The binder covers a helix, the loop after it and an adjoining strand on its target, a bacterial enzyme of the catechol 2,3-dioxygenase-like lactoylglutathione lyase family. Every structure and effect described here comes from computer prediction, not measurement.

Target sequence: MLDHVSITVDDLDAAVRFYDAVLGELGHERVSSTGSAAGYGPRNSPDDDTHCYLSIVLGSPAPDDRHWAFRAGARADVVRFHALAMVNGGSDDGGVDERPEYHPGYFSAFVRDPSGNRLEAVHHRLCSG

Starting antibody Fv: VH: EVQLVESGGGLVQPGRSLRLSCTTSGFTLKSFPISWFRQAPGKGLEWVGFIDIKAAGGTAEYAAFVKGRFTISRDDSRSIAYLQMTSLKPEDTAVYYCSRQVGLYGFLDYWGQGTLVTVSS VL: DILMTQTPLSLSVTPGQPASISCKSSQSLLDDDGYTLLYWYLQKPGQSPQLLIYEVSNRVSGVPERFSGSGSGTDFTLKIRRVEAEDVGVYYCMQAVQTPFTFGQGTKVEIK

Predicted starting complex, target first:
Amino acid sequence: MLDHVSITVDDLDAAVRFYDAVLGELGHERVSSTGSAAGYGPRNSPDDDTHCYLSIVLGSPAPDDRHWAFRAGARADVVRFHALAMVNGGSDDGGVDERPEYHPGYFSAFVRDPSGNRLEAVHHRLCSG
Amino acid sequence: EVQLVESGGGLVQPGRSLRLSCTTSGFTLKSFPISWFRQAPGKGLEWVGFIDIKAAGGTAEYAAFVKGRFTISRDDSRSIAYLQMTSLKPEDTAVYYCSRQVGLYGFLDYWGQGTLVTVSS
Amino acid sequence: DILMTQTPLSLSVTPGQPASISCKSSQSLLDDDGYTLLYWYLQKPGQSPQLLIYEVSNRVSGVPERFSGSGSGTDFTLKIRRVEAEDVGVYYCMQAVQTPFTFGQGTKVEIK
Repeated sequence: MLDHVSITVDDLDAAVRFYDAVLGELGHERVSSTGSAAGYGPRNSPDDDTHCYLSIVLGSPAPDDRHWAFRAGARADVVRFHALAMVNGGSDDGGVDERPEYHPGYFSAFVRDPSGNRLEAVHHRLCSG
Repeated sequence: EVQLVESGGGLVQPGRSLRLSCTTSGFTLKSFPISWFRQAPGKGLEWVGFIDIKAAGGTAEYAAFVKGRFTISRDDSRSIAYLQMTSLKPEDTAVYYCSRQVGLYGFLDYWGQGTLVTVSS
Repeated sequence: DILMTQTPLSLSVTPGQPASISCKSSQSLLDDDGYTLLYWYLQKPGQSPQLLIYEVSNRVSGVPERFSGSGSGTDFTLKIRRVEAEDVGVYYCMQAVQTPFTFGQGTKVEIK
């Protein structure tokens, strides 16, 4: 569905600290860095177009209630995503909870990055069924 | 801004009970485990116990020295956690802190100012 | 219970000089997911504790670069490259690999 996503931040060093921690927890490495941008996850190429990657770009952010959601492999990864956000310059924005209004067992956390962009980590499988 | 404020401390006779409150603001309490710690005057920190989030089962765990005497509970709708202490002993005299815990990992990123409990005749 | 042993228990340091605090655990602090759950806290005089270092070596946002943590297994170290007056207080290591969470005895750092 998506080829890539670009998230605008107003402090690249703070953002790299934050995204290295929270995306690293979810298994996504920083693969590029310049004076104005950082990239996470494998990029597409003429020989391999199967990836969805993330760019963090220095600019003028305009955060609102829209968000990007990242898949977590386990409920523990959702909890750690939230924890690492709290200690690496982010903030809580709805926290860790089950959200059955989406479906039974929807387990997610909402945070904001240092520039106020809203993020979610989500795990879909039932935990105690 | 994230805040935790302990209240309910004071002077109490041995054998009596006391309930401490941890009033939280600036975050959604139901998303965070809460740990309780204590520090006797001039001494180091001791973990008392914690209560997990409801989404993870809402269970509490306690240090051996207080198990059976202390109960930790939470009221997420009111943003308050509690430490119910019974059968208090002079060795329970300490400043009691509540702390926001992120998951079951040792991220205790915000602590209250503490409330003094003095157990003596 | 995991025993945490800090040395020294007290340091008197000339401003601008380095300080080093050792923390040894009675068993490995490596959890099942590959994280080493060792944390450093500072309690400044008259204040509640604050988290400085999580998982051995990671500084919490806002903690000065003069603080660094290292170690593995059962042996850990907190270093302050150039001690400043605001660094005075009691430093605690803590393990969170299993309950009960346990602290070292604390290391009081003073300016001489």

H: and L: mark the heavy and light chains, and residues without a prefix belong to the target. Each chain is numbered sequentially. Every round is compared with the working design, the best so far.

H:F32, in CDR-H1, rests against H82, M86 and D92. What does H:F32Y do?

Predicted affinity falls. The variant has no reliable pose, so poor tolerance of the added hydroxyl is only a guess.

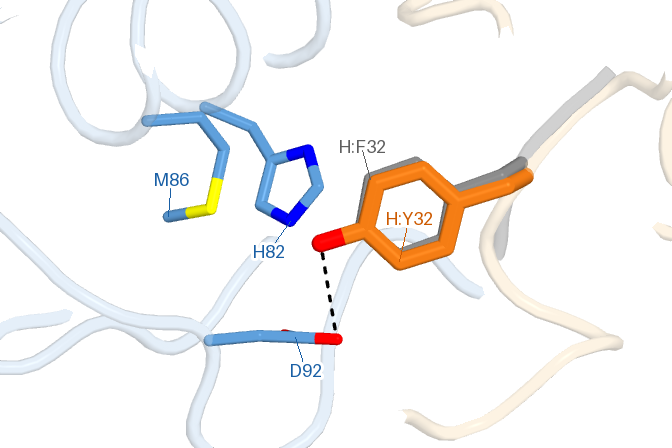
H:F32Y beside H82, M86 and D92, with the old side chain gray, the new one orange and target residues blue. The close-ups each come from a single predicted structure, whose polar contacts are dashed; a bond that most other predictions lack is treated as absent in the text.

H:S31 hydrogen bonds to the G94 backbone and lies against G95, while L:V60 contacts V87. How does H:S31I/L:V60E fare?

The modelled interaction gets much weaker, and its pose is uncertain. Crowding the glycines or placing a charge beside V87 could each be responsible.

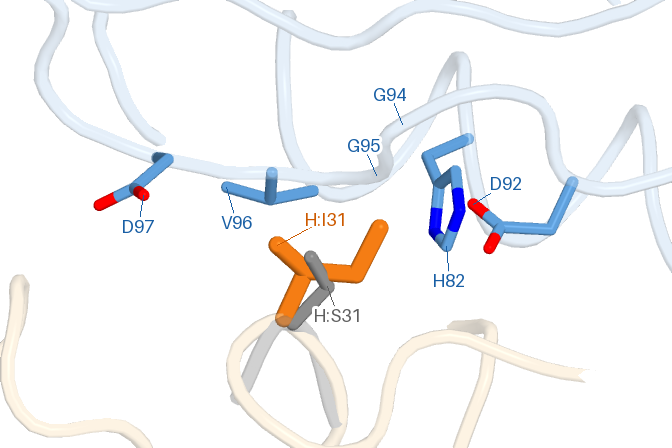
H:S31I, overlaid on the earlier pose, near G94, G95 and V96.

In CDR-H2, H:I53 leans on V96. What follows from H:I53L?

The variant is predicted to bind worse. Leucine keeps no consistent target contact, perhaps because its different branching suits V96 less well.

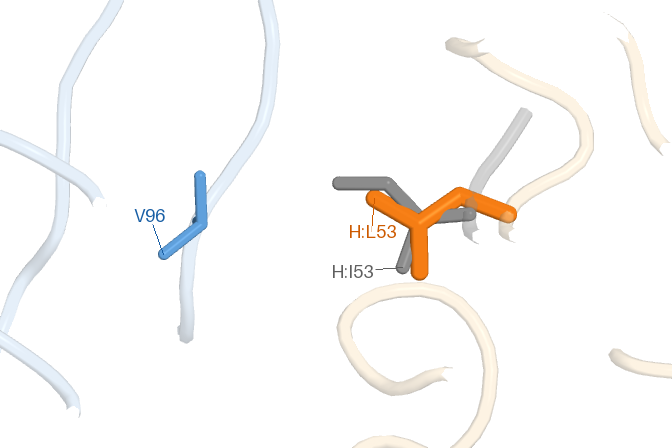
H:I53L beside V96.

Nearby, H:A55 touches D97. What is the effect of H:A55L?

Predicted affinity rises, and the substitution joins the working design. Leucine reaches D97, E98 and the target's F107. Covering more of this strand surface probably outweighs the loss of the H:S31 hydrogen bond to G94.

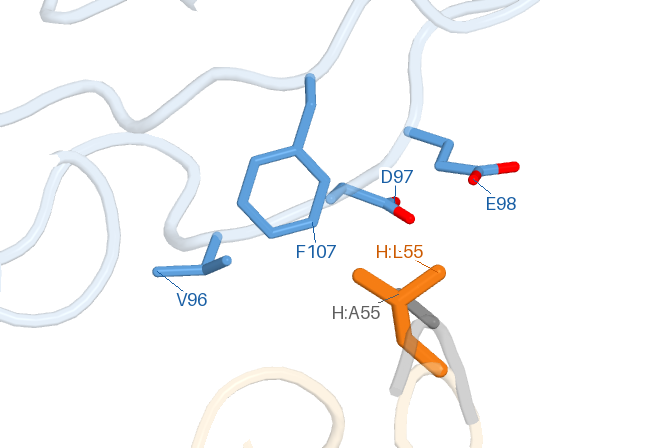
H:A55L with V96, D97, E98 and the target's F107.

H:T28 grazes D92, and L:S61 sits against N88 while sharing a backbone hydrogen bond with V87. What happens with H:T28I/L:S61D?

The pair is predicted to weaken binding greatly, and no dependable pose emerges. Aspartate may disturb the close backbone approach to V87, but either substitution could be the cause.

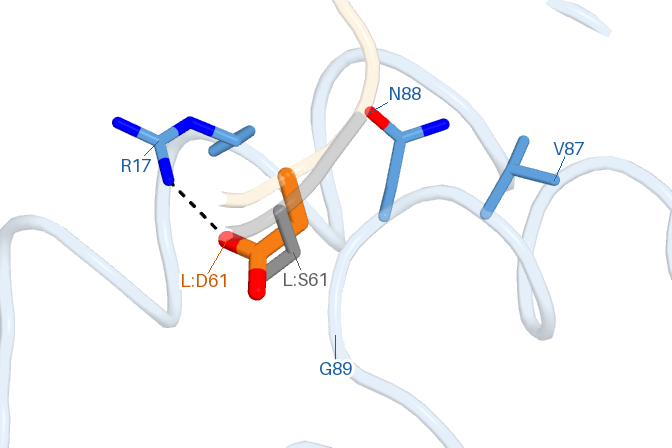
L:S61D near R17, V87, N88 and G89.

L:Y35, in CDR-L1, lies along R80 and hydrogen bonds to both E25 and R80. Where does L:Y35F lead?

Predicted affinity decreases. The ring still meets R80, but its hydrogen bonds are gone and H:F32 loses contact with M86. The hydroxyl seems useful in this version of the interface.

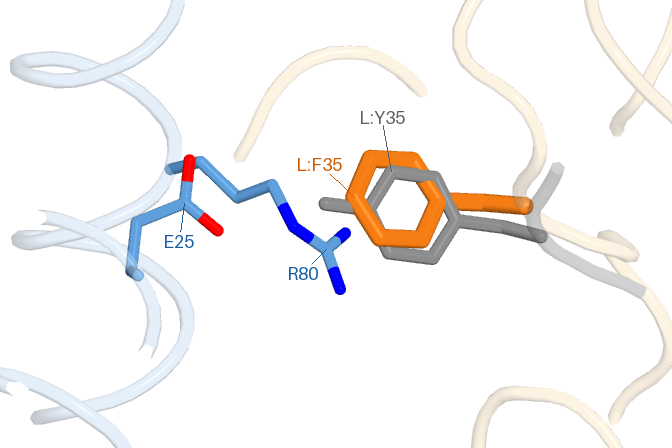
L:Y35F with E25 and R80.

Framework residue L:Y54 covers L84 and V87 and hydrogen bonds to N88. How does the complex respond to L:Y54R?

The modelled interaction gets weaker. Arginine bonds to the V87 backbone but sits near the positive R17, and the binder shifts, exchanging several contacts. Charge repulsion and lost hydrophobic cover are both plausible reasons.

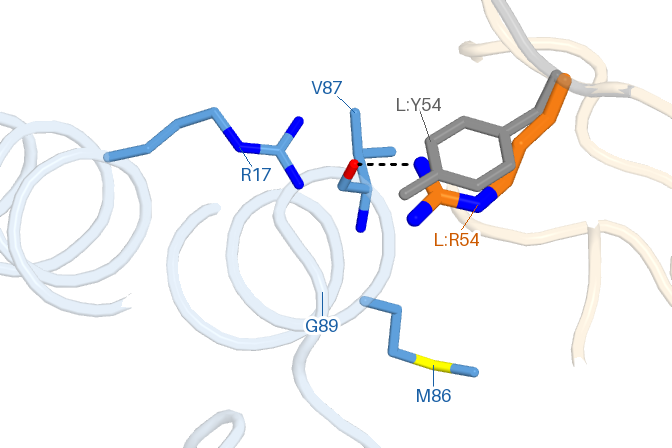
L:Y54R near R17, M86 and V87, with the old binder overlaid on the new pose.

H:T28 only brushes D92, and L:A96 in CDR-L3 has no lasting target contact. What comes of H:T28S/L:A96H?

Predicted affinity is about the same, and the pair is not kept. Serine still brushes D92 and histidine finds no partner, as might be expected at the periphery. H:S31 also slips off G95.

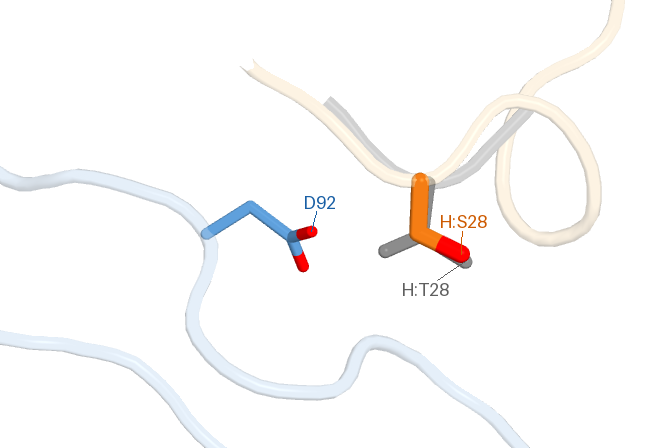
H:T28S beside D92.

H:F32 still contacts H82, M86 and D92. What does H:F32Y do now that H:L55 is present?

This time predicted affinity falls sharply. Tyrosine hydrogen bonds to H82 and D92, and H:S31 bonds to the V96 backbone, but the ring leaves M86. Both rounds at this position suggest that phenylalanine's nonpolar fit is worth more than added hydrogen bonds.

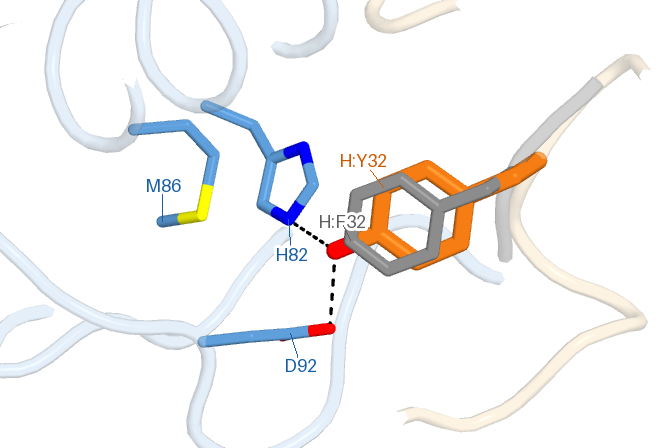
H:F32Y with H82, M86 and D92.

In CDR-H3, H:L104 makes no persistent target contact, while H:F107 lies over A83, L84 and V87. What is the result of H:L104D/H:F107I?

The design is predicted to bind better, so both substitutions are carried forward. Aspartate just reaches V79, and isoleucine lightly touches A83 and V87. Elsewhere, the H:T28 backbone gains a hydrogen bond to D92 and L:Y35 loses its bond to R80. A smaller side chain may let the binder settle against the helix, but neither substitution can be credited alone.

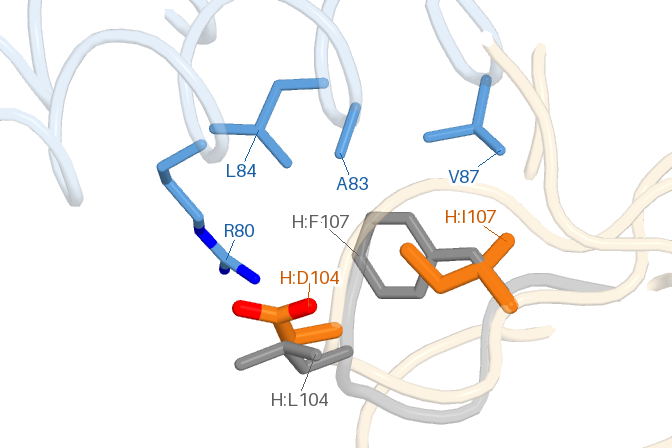
H:L104D/H:F107I near R80, A83, L84 and V87.

H:I107 now skims A83 and V87. How does H:I107Y compare?

It is predicted to weaken binding. Tyrosine presses on V87 and the pose moves. H:K30 and H:S31 gain contacts, but H:L55 leaves D97 and E98, and the H:T28 bond to D92 breaks. The bulky, polar ring may be hard to accommodate here.

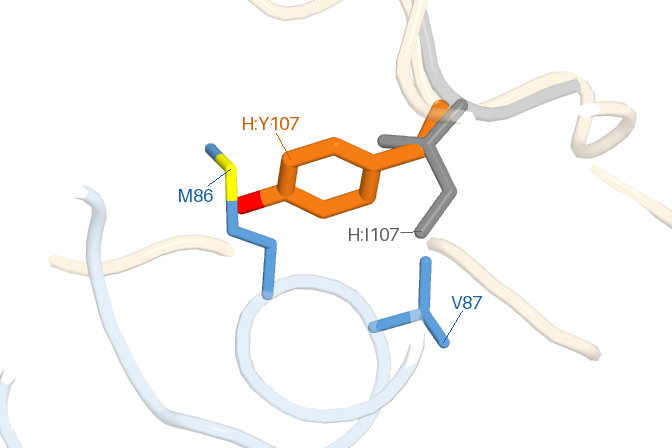
H:I107Y near M86 and V87, with the old binder overlaid on the new pose.

L:Y35 still hydrogen bonds to E25 and rests on R80. What about L:Y35L?

The modelled interaction is essentially unchanged, and tyrosine stays. Leucine only grazes R80, and H:L55 loses a contact with V96. The contrast with L:Y35F may arise because the hydrogen bond to R80 is already gone, leaving less to lose.

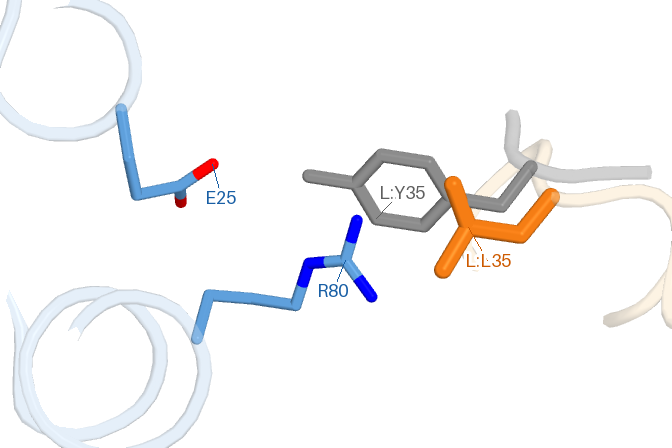
L:Y35L with E25 and R80.

H:Y105, in CDR-H3, lies against R80. What does H:Y105F bring?

Predicted affinity holds about level, so the working design stands. Phenylalanine contacts V79, R80 and A83, while H:L55 loses V96. The hydroxyl appears dispensable.

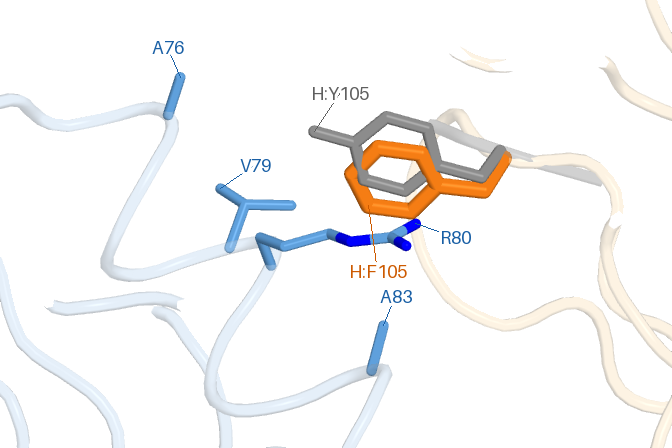
H:Y105F among A76, V79, R80 and A83.

H:L55 spans V96, D97 and E98, and H:D104 is just within reach of V79. How does H:L55A/H:D104I turn out?

The pair is predicted to bind worse. Alanine merely brushes D97, isoleucine remains marginal at V79, and the H:T28 bond to D92 disappears. Reduced strand coverage would agree with the H:A55L round, although position 104 may also contribute.

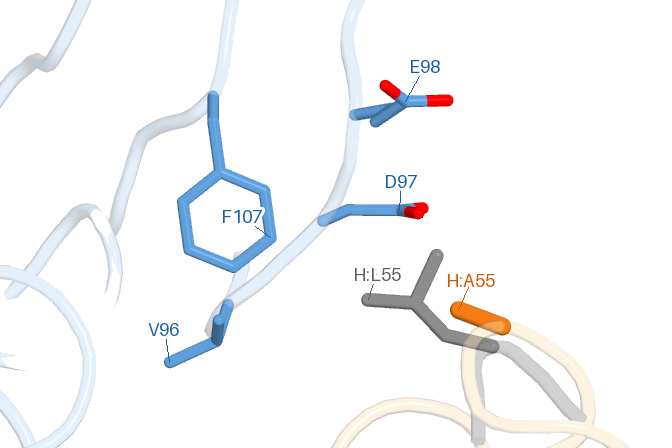
H:L55A with V96, D97, E98 and the target's F107.

L:D31, in CDR-L1, has no regular contact with the target. What happens with L:D31N?

Predicted affinity increases, and the substitution is kept. Asparagine makes no regular contact either, and H:L55 loses V96, so the contacts do not explain the gain. Removing a negative charge might help indirectly against this acidic target.

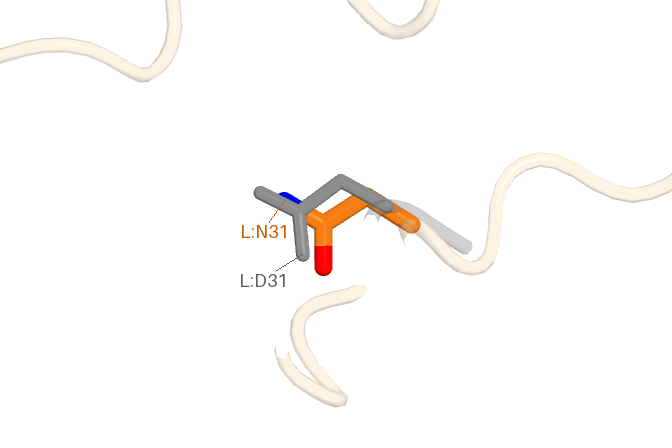
L:D31N, with no target residue close enough to be drawn.

The best design overall carries H:A55L/H:L104D/H:F107I/L:D31N. It has a confidently modelled interface and is predicted to bind far better than the starting antibody.

Final sequence: VH: EVQLVESGGGLVQPGRSLRLSCTTSGFTLKSFPISWFRQAPGKGLEWVGFIDIKLAGGTAEYAAFVKGRFTISRDDSRSIAYLQMTSLKPEDTAVYYCSRQVGDYGILDYWGQGTLVTVSS VL: DILMTQTPLSLSVTPGQPASISCKSSQSLLNDDGYTLLYWYLQKPGQSPQLLIYEVSNRVSGVPERFSGSGSGTDFTLKIRRVEAEDVGVYYCMQAVQTPFTFGQGTKVEIK

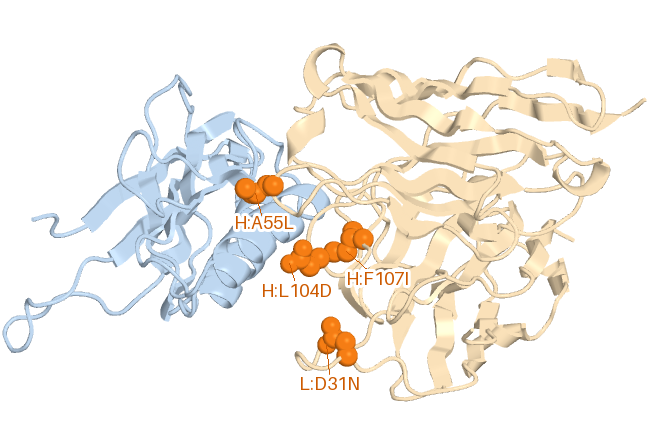
The final complex, with the target pale blue, the binder pale orange and side chains that differ from the start shown as orange spheres.

On this target, the predictions favor hydrophobic cover over the helix and strand. That means phenylalanine at H:32 against H82 and M86, tyrosine at L:54 over L84 and V87, and leucine rather than alanine at H:55 along D97 and E98. Isoleucine is preferred to leucine at H:53 and to tyrosine at H:107. Either tested ring serves at H:105, while the value of tyrosine at L:35 seems to depend on context. Away from direct contact, neutral asparagine is favored at L:31.

Salt bridges from H:K30 to D97 and L:E55 to R80 persist in the final model, as does H:V102 against A83 and M86, though none is tested by substitution. The predictions argue against a hydroxyl at H:32 and arginine at L:54, near R17. More tentatively, since the evidence comes from paired substitutions, they discourage bulk at H:31 beside the glycines and acidic side chains at L:60 or L:61 beside V87.